# Fitting a minibinder to a bacterial pleckstrin homology domain

The surface this binder covers joins a short helix to neighboring strands and loops, and mixes aromatic side chains and leucines with charged residues. It belongs to a bacterial pleckstrin homology domain-containing protein from Microbacteriaceae.

Target sequence: MSNRNTLVIDGDLLRVRPRGLDRFWCFRRELAVPLASISEVRVLPKKGVARGLRTLGLDLGFKISGTYYAEGSVNFWNYRAAGPLLAITLAPAQEGFTHLFLSVGDPEELRERIEKARAARR

Starting binder, with 87 residues and three helices: DDDEDFAGLDLNLTEEERERIFDREEEALERAFEAGGGEEAFERFVAEHKPQYRAFLERLENAGEEEELRALLRLMRAFIDAFRAAQ

Every structure and binding outcome here is a computational estimate, and none has been measured. All substitutions are in the binder.

## L29P/L57H/G64L

Problem: How does L29P/L57H/G64L compare with the starting design?

Solution: The calculation strongly disfavors it and finds no reliable binding pose. Originally, binder Leu29 and Leu57 rest against target Leu21 and Phe27, respectively, while loop residue Gly64 grazes target Arg54 and Leu58. Proline may disrupt helix 1, but the three effects cannot be separated.

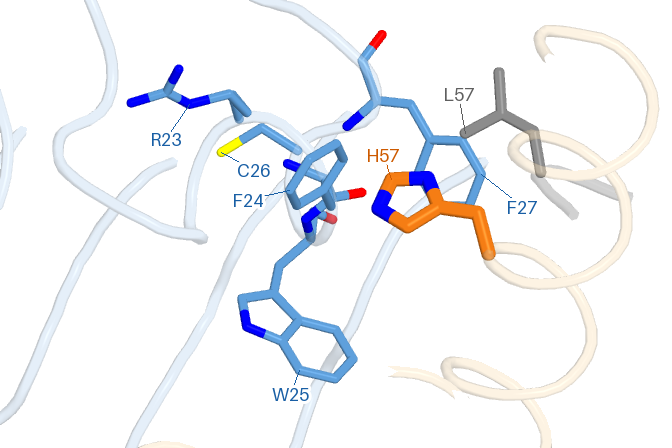
L57H laid onto the earlier pose, with the old side chain gray, the new one orange, and target residues, including Trp25 and Phe27, blue. Each close-up shows one of several predicted models, with close polar atoms joined by dashes; some don't hold up in repeat predictions, and the text doesn't count them.

## L60F

Problem: What does an aromatic ring in helix 2, L60F, do?

Solution: The calculation is indifferent, so leucine stays. Either side chain meets target Phe24, Trp25 and Phe27. Binder Glu67 gains a salt bridge to target Arg54, perhaps offset by lost packing elsewhere, such as that of binder Leu57 against target Phe27.

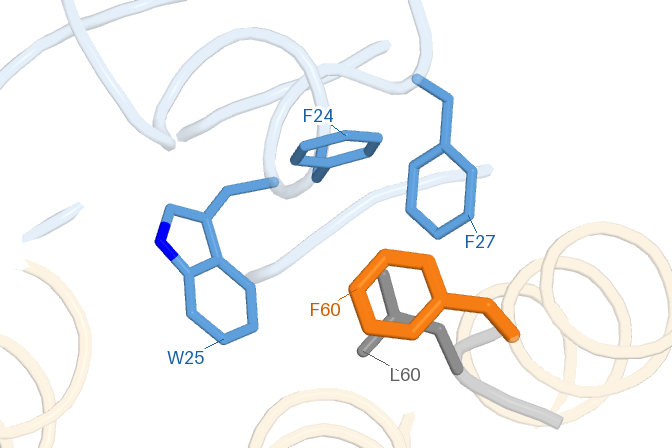
L60F beside target Phe24, Trp25 and Phe27.

## E19S/F22M/G64Q

Problem: How does E19S/F22M/G64Q fare?

Solution: It is heavily disfavored, with no dependable pose. Helix 1 gives up Glu19, which pairs with target Arg80, and the Phe22 ring, which lies among target Trp25, Leu58, Leu60, Phe62 and Lys63. Losing that ring is a plausible cause, though it is not isolated from the other substitutions.

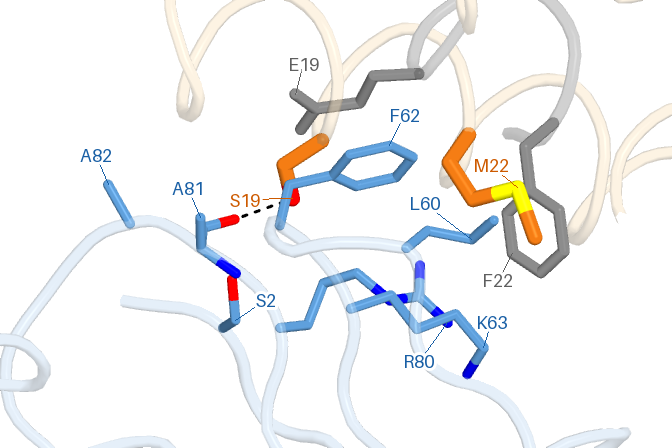
E19S/F22M near target Leu60, Phe62, Lys63 and Arg80.

## L73R/M76A/F79E

Problem: What follows from L73R/M76A/F79E in helix 3?

Solution: The calculation disfavors it by a wide margin and cannot place the binder with confidence. Binder Met76 normally touches target Phe24 and Trp25, with Leu73 and Phe79 at the fringe of the binder's interface. A shorter side chain flanked by new charges probably suits these rings poorly, and may also unsettle the fold.

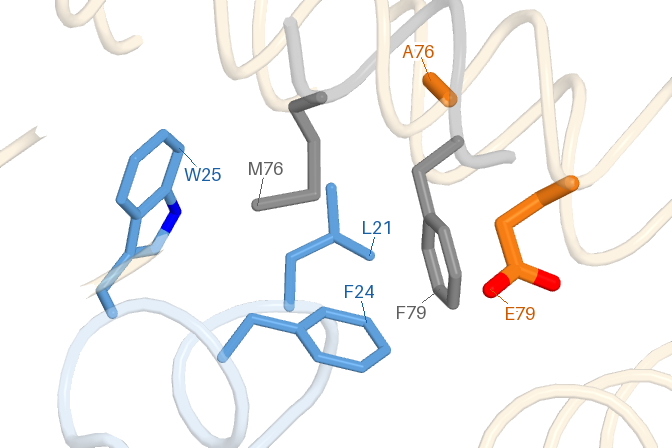
M76A/F79E laid onto the earlier pose, near target Leu21, Phe24 and Trp25.

## E26M

Problem: What is the effect of E26M in helix 1?

Solution: It is neither favored nor disfavored, and is not kept. Binder Glu26 hydrogen-bonds to target Trp25 but sits near the like charge of target Asp22. Methionine instead packs against target Leu21 and Trp25, apparently an even trade.

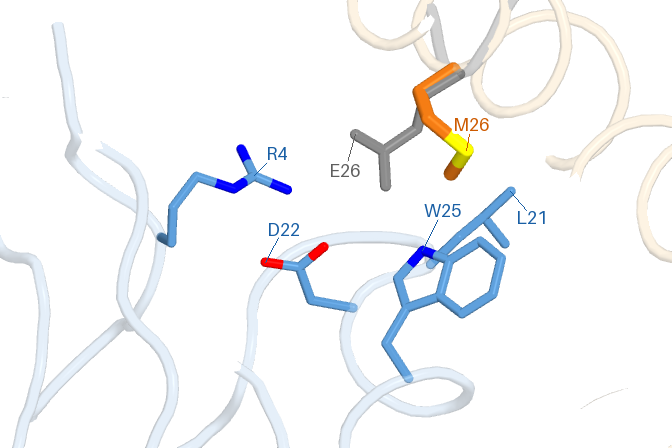
E26M with target Leu21, Asp22 and Trp25.

## E39Y

Problem: How does the calculation treat E39Y in helix 2?

Solution: It disfavors the variant. Binder Glu39 forms a salt bridge with target Arg23, whereas tyrosine lies against target Arg23 and Phe24. The added packing seems not to repay the lost charge pair.

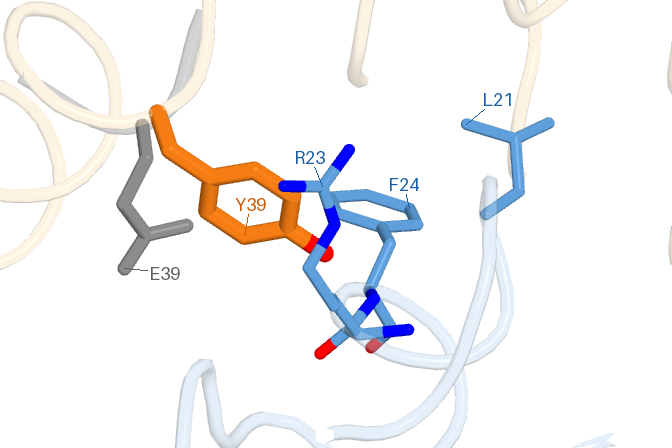
E39Y near target Arg23 and Phe24, with the old binder laid onto the new pose.

## E15L

Problem: What happens with E15L in helix 1?

Solution: The prediction hardly moves, and glutamate stays. Leucine still touches target Phe62 but loses the hydrogen bond to its backbone, suggesting that this bond is dispensable.

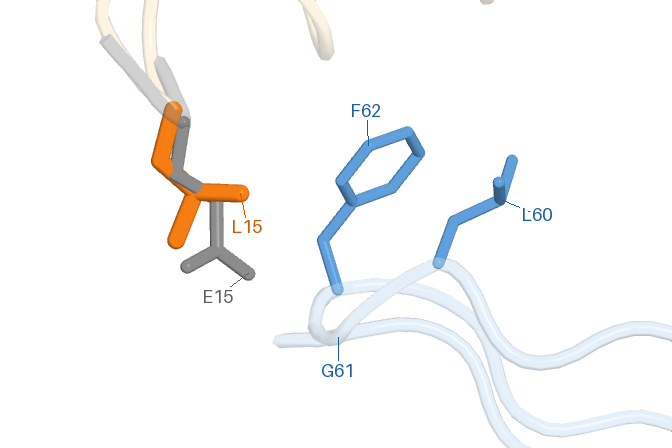
E15L beside target Leu60, Gly61 and Phe62.

## L75F

Problem: Where does L75F, in helix 3, leave the design?

Solution: Favored by the calculation, it becomes the running best. Neither side chain steadily touches the target, but the pose shifts. Binder Phe42 gains target Leu21 and Arg23, and binder Val46 reaches target Phe24. Meanwhile binder Phe22 and Leu60 leave target Trp25, and binder Glu30 leaves target Gly20. The larger ring may act indirectly, by altering how the helices fit together.

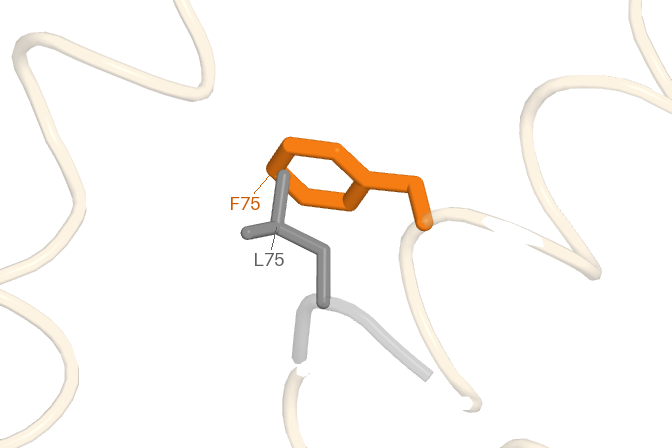
L75F, with no target residue close enough to be drawn.

## Y53L

Problem: With Phe75 carried forward, how does Y53L fare?

Solution: The substitution is disfavored. From helix 2, binder Tyr53 meets target Phe24, Trp25 and Phe27 and hydrogen-bonds to the Trp25 backbone. Leucine keeps both phenylalanine contacts but loses the tryptophan, so hydrophobicity alone appears insufficient.

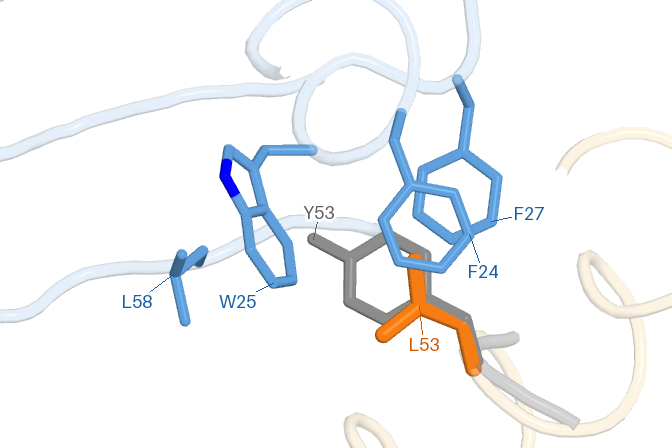
Y53L among target Phe24, Trp25, Phe27 and Leu58.

## R18L

Problem: What comes of R18L in helix 1?

Solution: The calculation shows no real preference, so arginine remains. Binder Arg18 only brushes target Phe62 and leucine makes no lasting contact, consistent with a peripheral position.

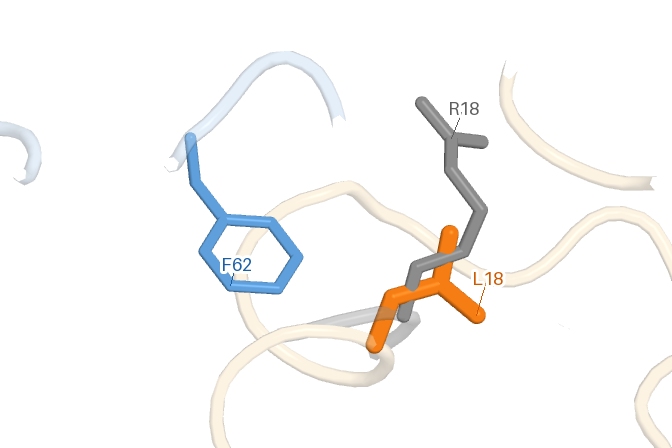
R18L near target Phe62.

## E39Q/L57D/E58P

Problem: How does E39Q/L57D/E58P, all in helix 2, compare with the running best?

Solution: It is strongly disfavored by the calculation. Binder Leu57 nestles against target Phe27, Leu56, Gly57 and Leu58, a largely nonpolar patch that aspartate fails to engage. Binder Gln39 replaces the salt bridge to target Arg23 with a hydrogen bond and packing. Position 58 makes no steady contact either way, but proline could distort the helix, and binder Tyr53 loses target Trp25. Any of these may contribute.

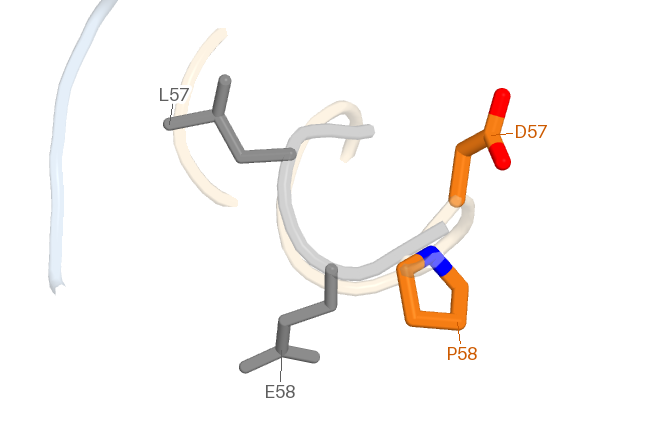
L57D/E58P with the old binder laid onto the new pose and no target residue near enough to draw.

## E15D/E19R/E26V

Problem: What results from replacing three helix 1 glutamates in E15D/E19R/E26V?

Solution: The calculation sharply disfavors the combination. The shorter Asp15 loses target Phe62, Arg19 cannot pair with target Arg80, and Val26 lacks the hydrogen bond to target Trp25. The losses may add up, and a positive charge near that arginine could cost more still.

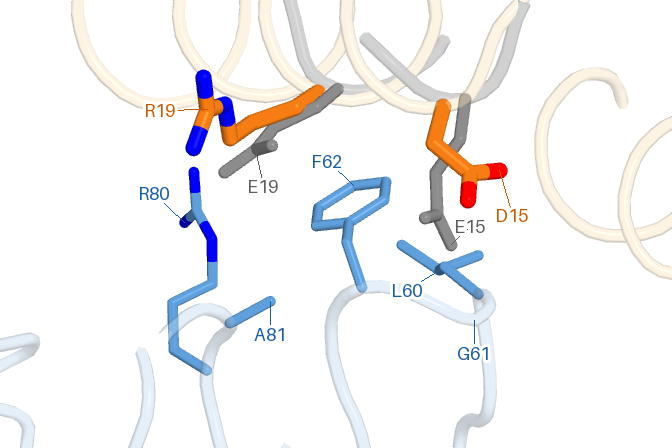
E15D/E19R near target Phe62 and Arg80.

## D3N

Problem: How does the design respond to D3N?

Solution: The calculation rates it about level, and it is not adopted. Neither residue, in the binder's opening loop, holds a contact with the target.

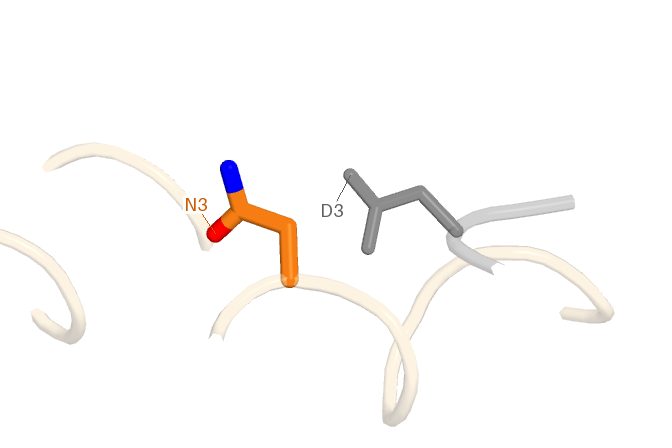
D3N with the old binder laid onto the new pose and no target residue within drawing range.

## L9M/E19A/L60Q

Problem: What does the calculation make of L9M/E19A/L60Q?

Solution: It favors the variant, and all three substitutions enter the running best. Binder Ala19 still touches target Phe62 but gives up the salt bridge to target Arg80. Binder Gln60 only skims target Arg54, where leucine makes a backbone hydrogen bond, and loop position 9 has no steady contact before or after. These contacts do not explain the gain, and no single substitution can be credited.

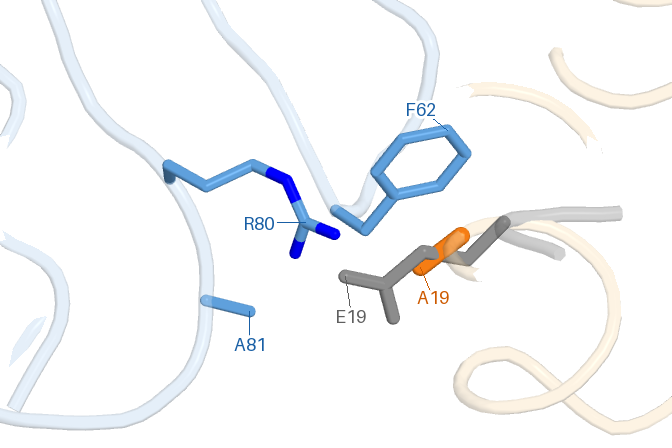
E19A beside target Phe62, Arg80 and Ala81.

## V46R

Problem: How does V46R in helix 2 fare?

Solution: It is favored by the calculation and carried forward. Valine touches only target Phe24. Arginine keeps that contact, extends along target Arg23 and Arg29, and hydrogen-bonds to the Arg23 backbone. Its reach and polar tip seem to outweigh the nearby positive charge of target Arg29.

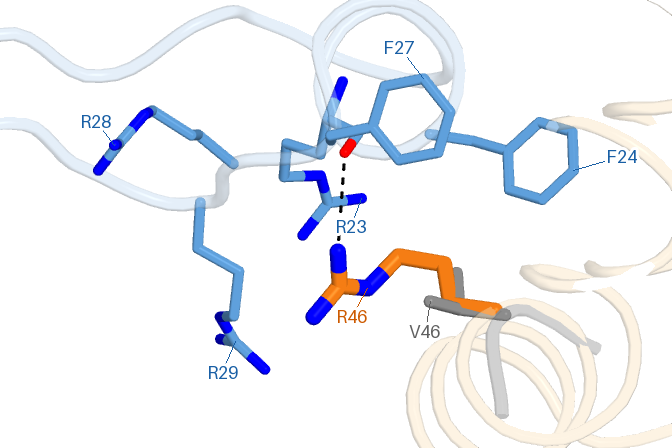
V46R with target Arg23, Phe24 and Arg29.

## R18Y/E26L/E30G

Problem: What is the outcome of R18Y/E26L/E30G in helix 1?

Solution: Strongly disfavored, this variant has no trustworthy pose. In the running best, binder Glu26 and Glu30 both touch target Leu21, and Glu26 bonds to target Trp25. Since positions 18 and 26 each tolerate another substitution alone, helix loosening by glycine is a reasonable but unproven explanation.

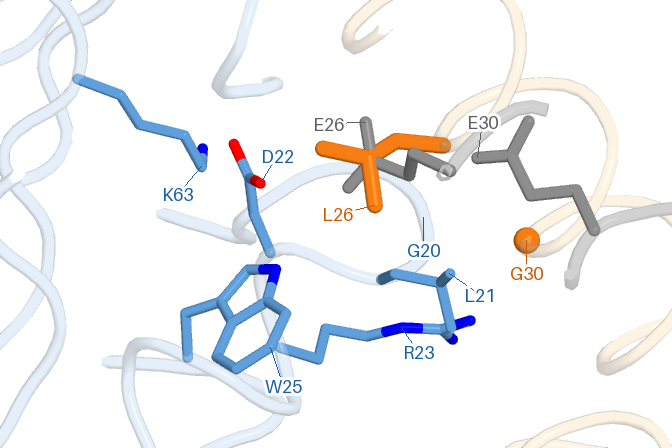
E26L/E30G near target Leu21, Asp22 and Trp25.

## Y53S

Problem: What does Y53S do to the running best?

Solution: The calculation disfavors it. Serine retains target Phe27 but loses Phe24, Trp25 and the backbone hydrogen bond. Binder Arg46 also loses its bond to target Arg23, and new contacts from binder Phe33 and Leu57 apparently fail to compensate. Together with Y53L, this suggests that the site rewards a large ring with a hydroxyl at its tip.

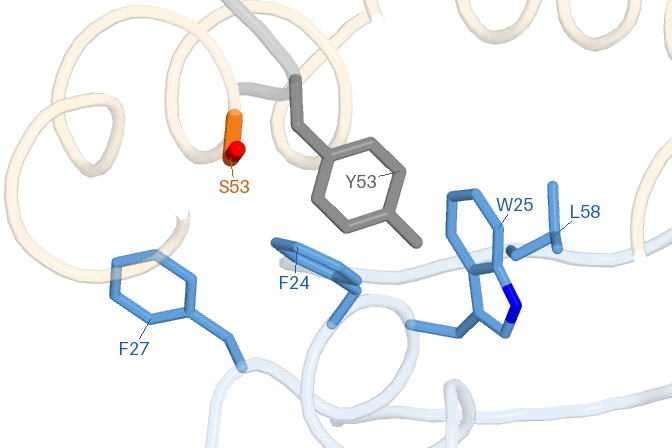
Y53S among target Phe24, Trp25, Phe27 and Leu58.

## The final design

The overall best carries L9M/E19A/V46R/L60Q/L75F. The calculation strongly favors it over the start and models its interface with confidence.

Final sequence: DDDEDFAGMDLNLTEEERARIFDREEEALERAFEAGGGEEAFERFRAEHKPQYRAFLERQENAGEEEELRALLRFMRAFIDAFRAAQ

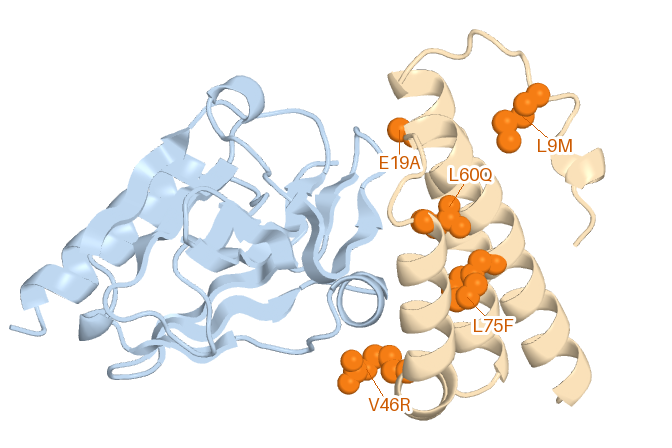
The final complex, with the target pale blue, the binder pale orange and the substituted side chains as orange spheres.

## What this target wants from a binder

The predictions favor nonpolar cover over the target's aromatic residues and leucines. Binder Tyr53 spans target Phe24, Trp25 and Phe27 while bonding to the backbone. Binder Phe22, Phe42, Leu57, Leu72 and Met76 extend the cover, although none is tested alone. Phenylalanine is preferred to leucine at binder position 75, probably through an indirect effect.

Near target Arg23, the predictions favor an acid at binder position 39 and a long hydrogen-bond donor, arginine, at 46. Other polar contacts look more negotiable: binder position 15 tolerates leucine, 26 tolerates methionine, and the best design lacks the Glu19 salt bridge.

The calculations argue against shrinking binder Tyr53. On the weaker evidence of combined substitutions, they also discourage proline or glycine within the helices, charges in place of nonpolar contact residues, and a positive side chain facing target Arg80.